# Side-chain swaps in a minibinder against a bacterial DUF302 protein

The target is a bacterial DUF302 domain-containing protein.

Target sequence: MKYHISRIVDSSFEEVKNRIIESLKNQGFGIITEIDLQKTFTNKLGKDVAPYHILGACNPQYAFEAIGVEERIGTMLPCNVILRQLEEGQTEISAVDPVKSMEAVDNEHLKELAGGVKELLEKAVANA

Starting binder sequence: NRLARRARRFIRRAERAIRFIRRNIRRPRLRRRFIREARRILDRASDYKKRLFQYMKRNGDRSPENRRILRQLFVVQSQAWGLLNQLQ

All structures here are predicted, and each effect rests on a computed score for the interface, not on measurement.

## 1. Lys49Tyr

Lys49Tyr, in the binder's second helix, is predicted to boost binding. Lysine forms a salt bridge with target Glu65, whereas tyrosine hydrogen-bonds to target His109 and rests against His109 and Leu113. A ring with a polar tip probably suits this partly hydrophobic patch better than a flexible charge. This variant becomes the parent sequence, on which further swaps are made.

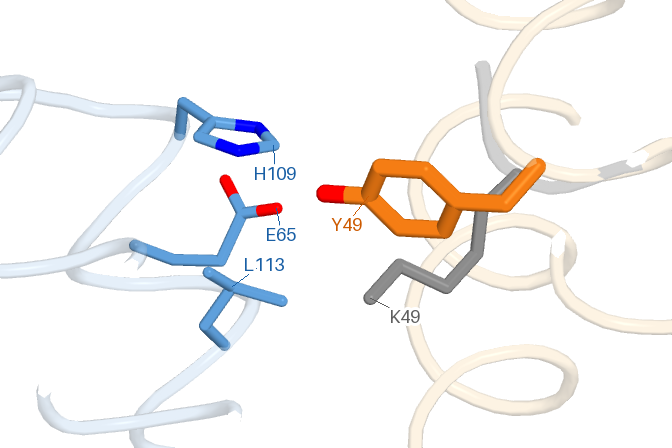
Lys49Tyr beside target Glu65, His109 and Leu113, with the old side chain gray, the new one orange and target residues blue. Each close-up shows one of several predicted models, with close polar atoms joined by dashes; the text follows the consensus of the predictions, so the two can differ.

## 2. Tyr49Lys and Arg71Lys

With Tyr49Lys and Arg71Lys, the modelled interface deteriorates. Position 49 gives up target His109 and Leu113 for its former salt bridge. In the third helix, Arg71 lies across target Gly115 and Gly116, hydrogen-bonds to the Gly115 backbone and pairs with both Glu112 and Glu119. Lysine keeps only the glycine packing and the Glu119 bridge. Either swap could contribute, and neither is kept.

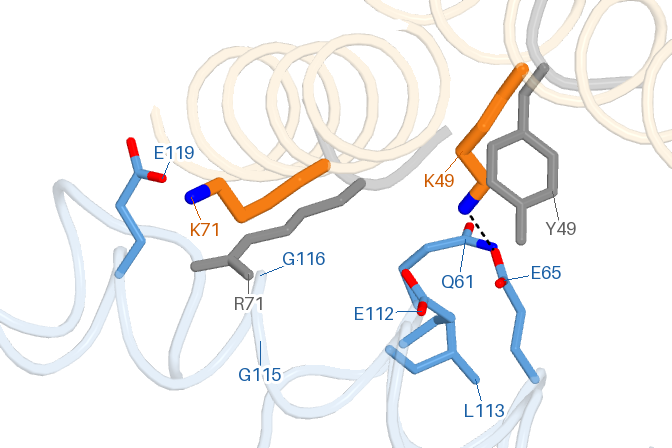
Tyr49Lys and Arg71Lys with target Glu65, Glu112, Leu113, Gly115, Gly116 and Glu119.

## 3. Ser78Ala

Ser78Ala, in the third helix, is predicted to be harmless but brings no gain. Alanine loses the hydrogen bond to target Asn59 while still touching Leu120, suggesting that the hydroxyl is dispensable. The parent sequence retains serine.

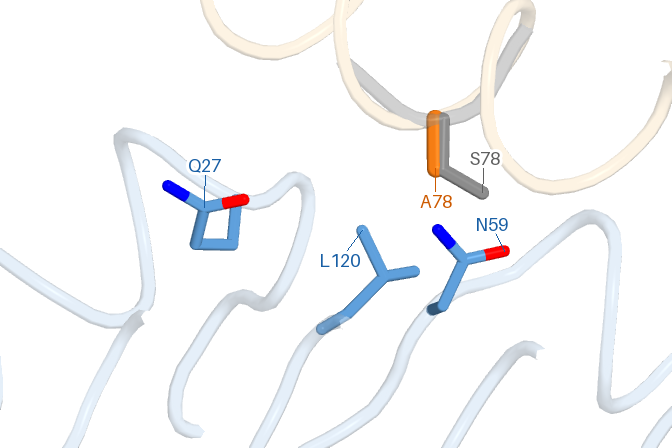
Ser78Ala near target Gln27, Asn59 and Leu120.

## 4. Gly82Ser

Gly82Ser is predicted to destabilize the complex severely, and no reliable binding arrangement emerges. Gly82, in the third helix, only grazes target Lys25, Asn26 and Gly28. There may be too little room here for serine's side chain, so glycine stays.

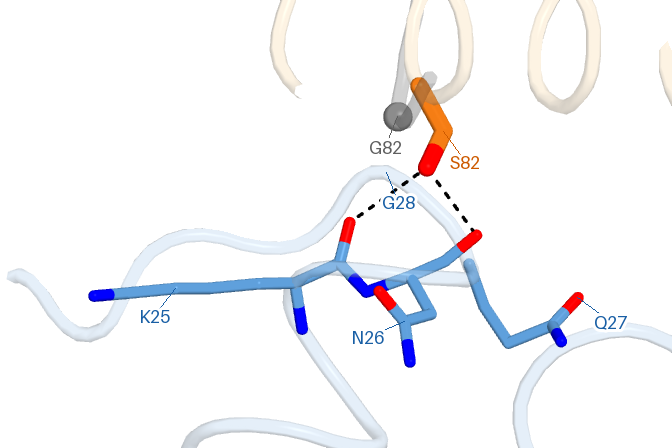
Gly82Ser facing target Lys25, Asn26, Gln27 and Gly28.

## 5. Arg71Lys and Gly82Ala

The variant combining Arg71Lys and Gly82Ala is inferior by the score and is dropped. Lysine again loses target Glu112 and the bond to the Gly115 backbone. Alanine fits against target Asn26, so position 82 can accommodate a methyl group, although its separate effect is unknown.

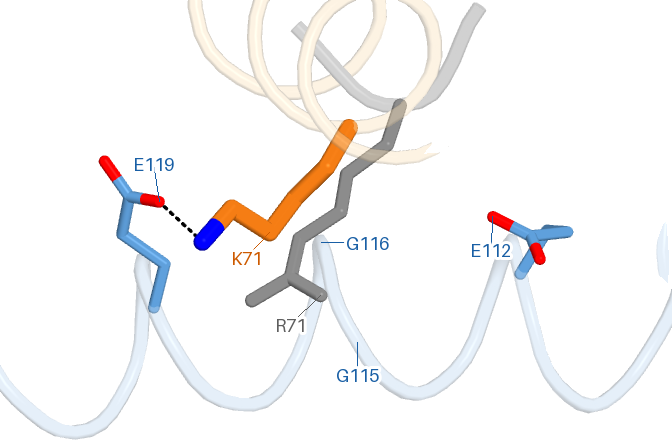
Arg71Lys with target Glu112, Gly115, Gly116 and Glu119.

## 6. Arg22Glu and Asn85Ser

Together, Arg22Glu and Asn85Ser are predicted to be helpful. In the binder's first helix, position 22 exchanges a hydrogen bond to the backbone of target Asn26 for a salt bridge with Lys123. Near the end of the third helix, Ser85 settles against target Lys25, which asparagine hardly reaches. The new charge pair is a plausible cause, but this variant cannot separate the swaps. Both enter the parent sequence.

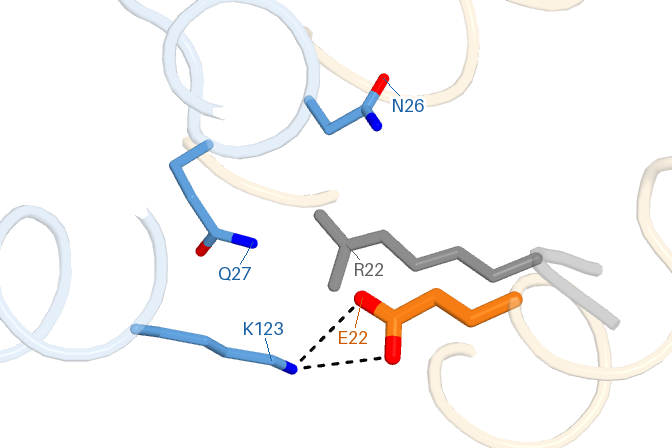
Arg22Glu near target Asn26, Gln27 and Lys123.

## 7. Arg71Phe

Arg71Phe is predicted to diminish binding sharply, leaving the binder without a dependable placement. Phenylalanine offers a flat surface but cannot reproduce arginine's salt bridges to target Glu112 and Glu119 or its backbone hydrogen bond. Packing alone appears insufficient here, and the swap is discarded.

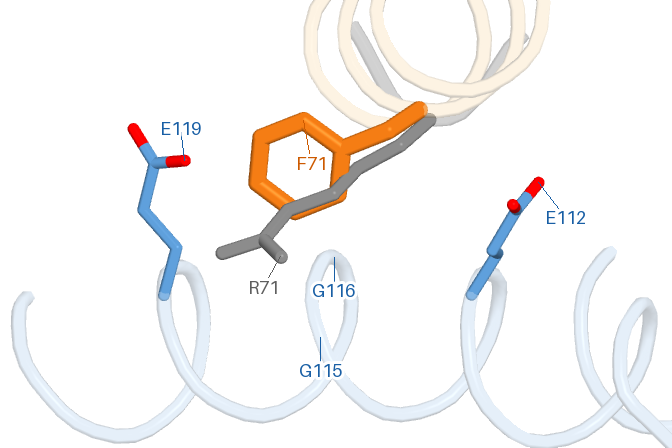
Arg71Phe over target Glu112, Gly115, Gly116 and Glu119.

## 8. Ser78Arg and Gln79Glu

Ser78Arg with Gln79Glu is far inferior by the score, and the complex cannot be modelled with confidence. In the parent sequence, both third-helix residues touch target Leu120, with Ser78 hydrogen-bonded to Asn59 and Gln79 to Gln27. Arginine may be too bulky, or the new charges may be costly beside a hydrophobic residue. Neither swap is retained.

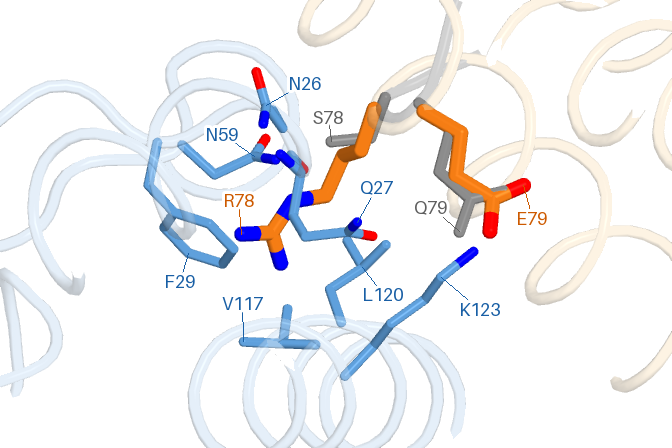
Ser78Arg and Gln79Glu, laid onto the earlier design's pose, near target Gln27, Asn59, Leu120 and Lys123.

## 9. Tyr49Glu

Tyr49Glu is predicted to be harmful. Tyrosine lies against target Glu65 and Leu113 and hydrogen-bonds to His109. Glutamate loses these contacts and brings a negative charge close to Glu65. Both lost packing and repulsion probably matter, and tyrosine remains.

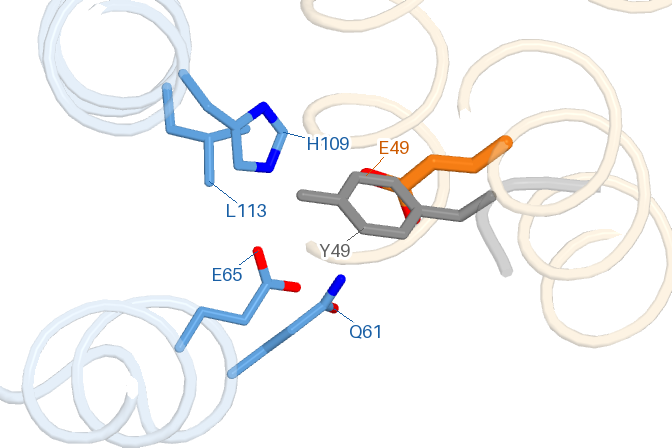
Tyr49Glu beside target Gln61, Glu65, His109 and Leu113.

## 10. Tyr49Trp and Arg71Tyr

When Tyr49Trp accompanies Arg71Tyr, the modelled interface deteriorates drastically and no credible docking remains. Tryptophan lacks the hydroxyl suited to target His109, and tyrosine cannot form salt bridges with Glu112 and Glu119. Given the Arg71Phe result, the ring at 71 could explain the whole loss, leaving tryptophan's effect unresolved. The pair is dropped.

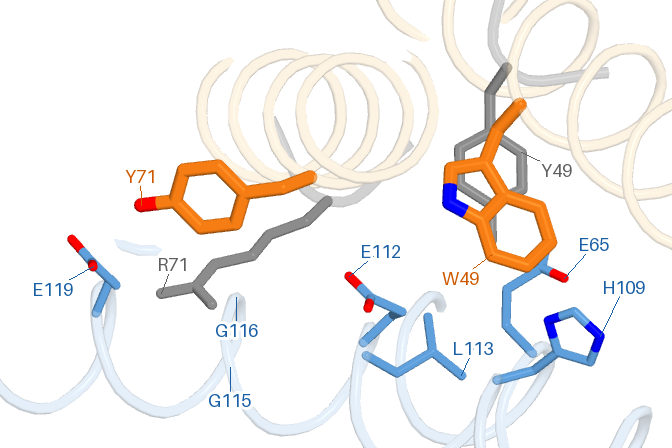
Tyr49Trp and Arg71Tyr with target Glu65, His109, Glu112, Leu113 and Glu119.

## 11. Arg71Gln

Arg71Gln is predicted to diminish binding and is not kept. Glutamine still covers target Gly115 and Gly116 but loses both salt bridges and the backbone hydrogen bond. Binder Arg67 picks up a bridge to target Glu112, evidently without compensating. A neutral polar side chain seems only a partial substitute at this acidic site.

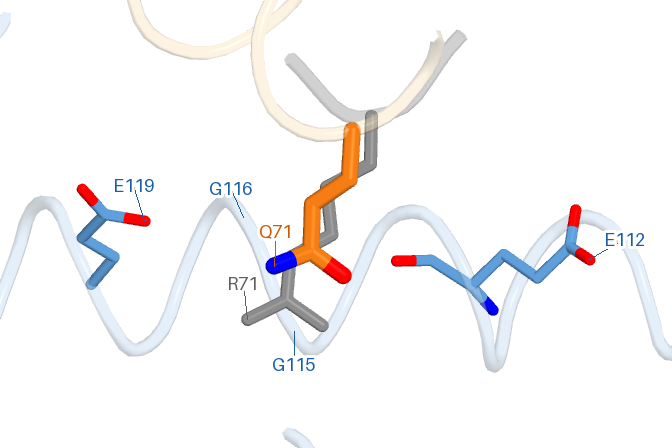
Arg71Gln with target Glu112, Gly115, Gly116 and Glu119.

## 12. Gln77Glu

Gln77Glu, in the third helix, leaves the score essentially unchanged. Both side chains lean on target Gln61, and glutamate adds a hydrogen bond to it. That bond may do little more than replace one to water. The parent sequence keeps glutamine.

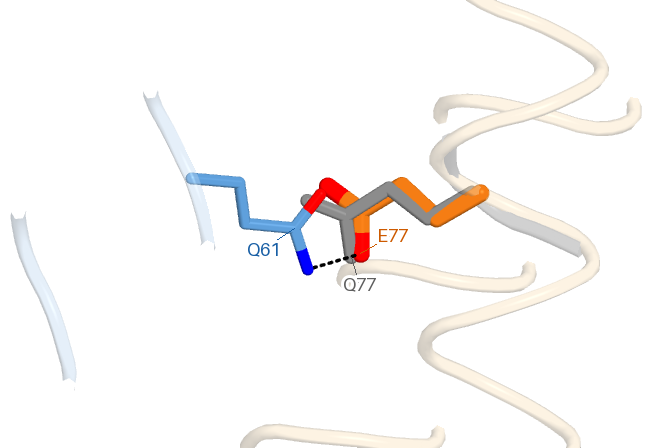
Gln77Glu next to target Gln61.

## 13. Arg71Lys and Phe74Tyr

Arg71Lys plus Phe74Tyr is predicted to be very harmful, with no trustworthy model of the complex. Phe74, in the third helix, nestles among target Asn59, Gln61, Tyr62, Leu113, Gly116, Val117 and Leu120. Earlier variants containing Lys71 still dock, which suggests that this snug, largely hydrophobic pocket resists an added hydroxyl. Phe74Tyr is not tested alone, however, and both swaps are discarded.

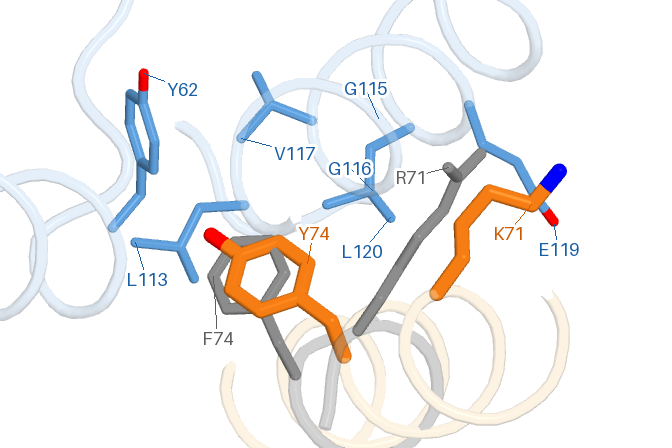
Arg71Lys and Phe74Tyr with target Tyr62, Leu113, Gly116, Val117, Glu119 and Leu120.

## 14. Arg19Asp and Phe53Arg

Arg19Asp and Phe53Arg are jointly predicted to stabilize the complex. In the first helix, Arg19 has no lasting target contact, whereas aspartate pairs with target Lys123. In the second, arginine preserves Phe53's packing against target His109 and adds a hydrogen bond to it and a salt bridge with Glu65. Both swaps complement nearby target charges, though their shares of the gain are unknown. This variant is the new parent sequence.

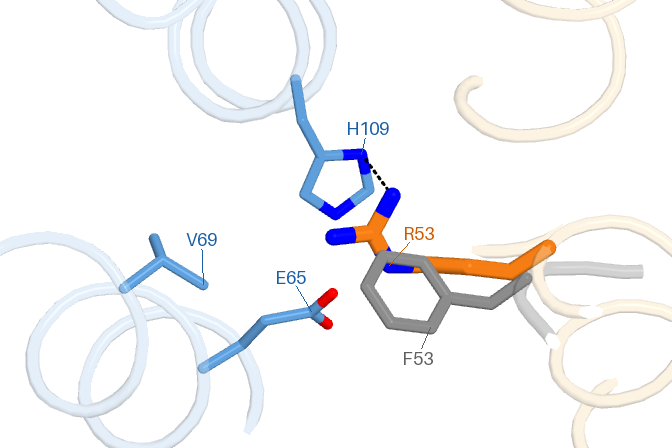
Phe53Arg near target Glu65, Val69 and His109.

## 15. Lys50Gln

Lys50Gln is predicted to be neutral and is not adopted. Neither side chain at this second-helix position makes steady contact with the target. The bridge from binder Asp19 to target Lys123 disappears without an evident penalty, so it may be a marginal contact.

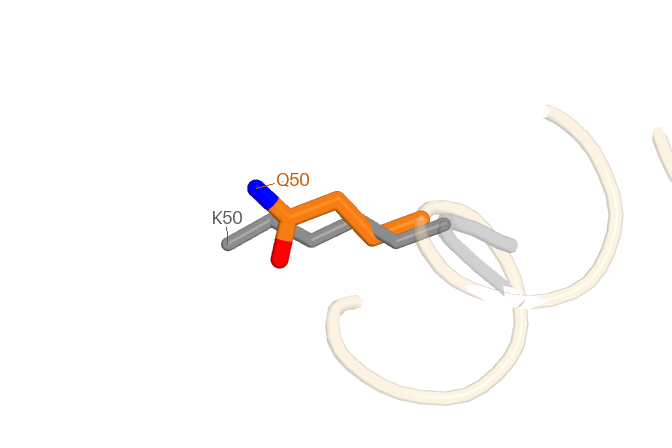
Lys50Gln, with no target residue close enough to be drawn.

## 16. Gln86Ser

With Gln86Ser, near the end of the third helix, the modelled interface improves. Glutamine hydrogen-bonds to target Glu22, and serine bonds to target Asn26 instead. A shorter side chain may pay less for being held in place, but the contacts do not clearly explain the gain. Ser86 joins the parent sequence.

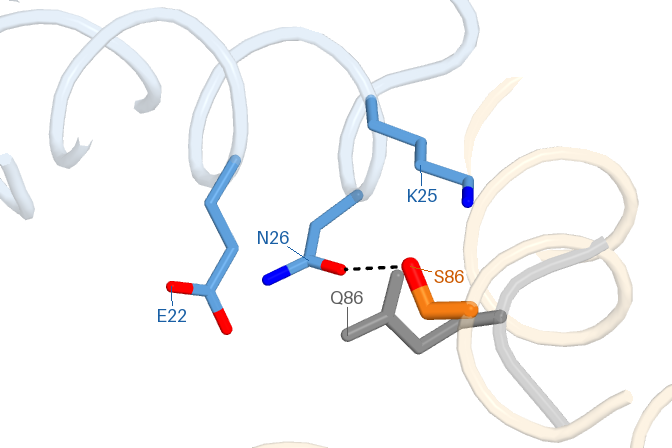
Gln86Ser beside target Glu22, Lys25 and Asn26.

## 17. Arg71Glu

Arg71Glu is predicted to destabilize the complex greatly and is rejected. Glutamate still lies on target Gly115 and Gly116 and hydrogen-bonds to the Gly116 backbone, but both salt bridges vanish and its charge sits near Glu119. Repulsion probably explains why the penalty exceeds that of neutral glutamine.

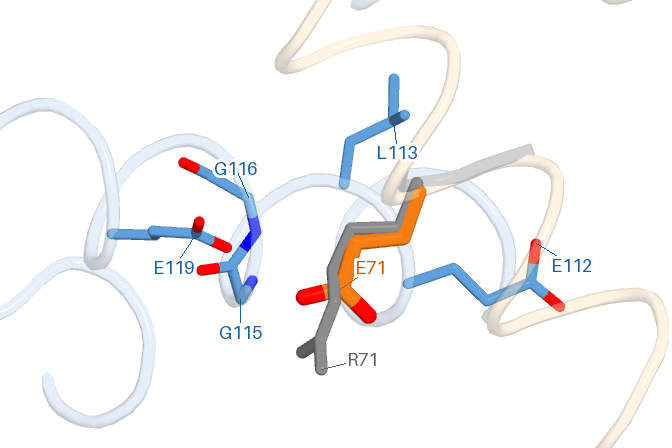
Arg71Glu among target Glu112, Leu113, Gly115, Gly116 and Glu119.

## 18. Glu22Arg

Glu22Arg, which restores the binder's original residue, is far inferior by the score. Glutamate hydrogen-bonds to target Gln27 and pairs with Lys123, whereas arginine merely brushes Asn26, Gln27 and Asn127. Binder Asp19 also loses Lys123. This isolated swap supports a preference for negative over positive charge at 22, and glutamate stays.

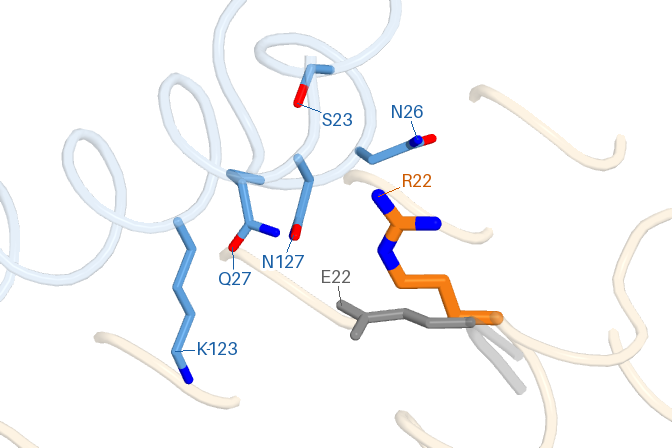
Glu22Arg near target Asn26, Gln27, Lys123 and Asn127.

## 19. Gln79Leu

Gln79Leu is predicted to diminish binding substantially. Leucine keeps contact with target Leu120 and presses against Gln27 but cannot hydrogen-bond to it. Binder Glu22 also loses Gln27, and both acidic binder residues lose target Lys123. Gln79 therefore seems to support a polar network that extra hydrophobic contact cannot replace. The swap is not kept.

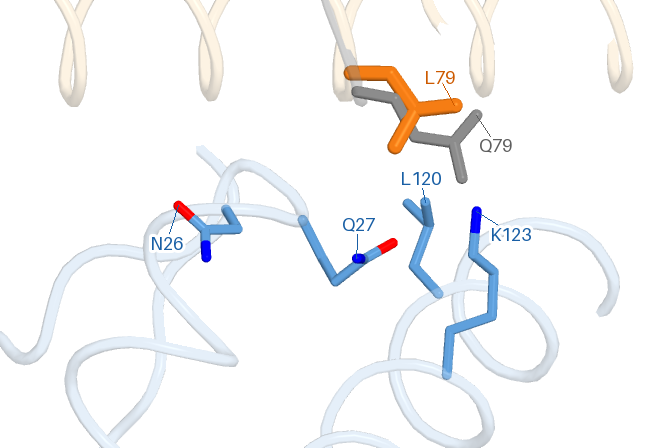
Gln79Leu with target Asn26, Gln27, Leu120 and Lys123.

## Final design and target preferences

The best design is variant 16, which carries Arg19Asp, Arg22Glu, Lys49Tyr, Phe53Arg, Asn85Ser and Gln86Ser. It is far superior to the starting binder by the score, and its interface is predicted with confidence.

Final binder sequence: NRLARRARRFIRRAERAIDFIERNIRRPRLRRRFIREARRILDRASDYYKRLRQYMKRNGDRSPENRRILRQLFVVQSQAWGLLSSLQ

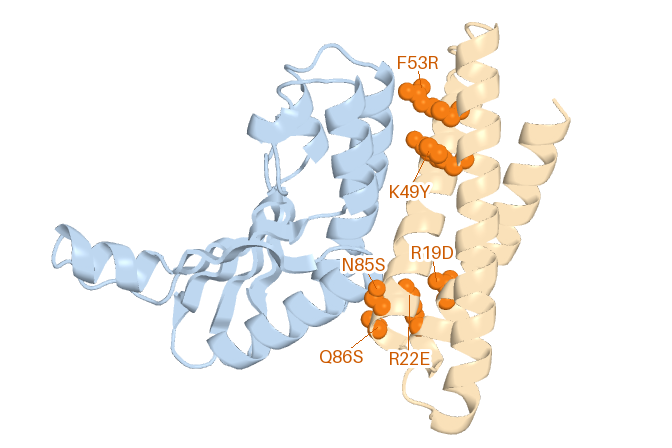
The final complex, with the target pale blue, the binder pale orange and side chains that differ from the start shown as orange spheres.

The predictions favor an interface centered on the binder's third helix. Phe74 fills the pocket around target Tyr62, Leu113, Val117 and Leu120, while Arg71 spans two target glycines to reach Glu112 and Glu119. Gln79 supplies a hydrogen bond to target Gln27. Small residues suit the rest of this face: serine or alanine at 78, glycine at 82 and serine at 86.

On the flanks, the models favor glutamate at 22, facing target Lys123, and tyrosine at 49, beside target Glu65 and His109. Asp19 and Arg53 complement the same two patches, but are supported only as a pair. Positions 50 and 77 tolerate the swaps tried.

The predictions argue against aromatic, neutral or acidic replacements for Arg71, and every variant with lysine there also fares worse. They likewise disfavor lysine or glutamate at 49, arginine at 22, leucine at 79 and serine at 82. Tyrosine at 74 and the charged pair at 78 and 79 are best avoided too, although that evidence comes only from combined swaps.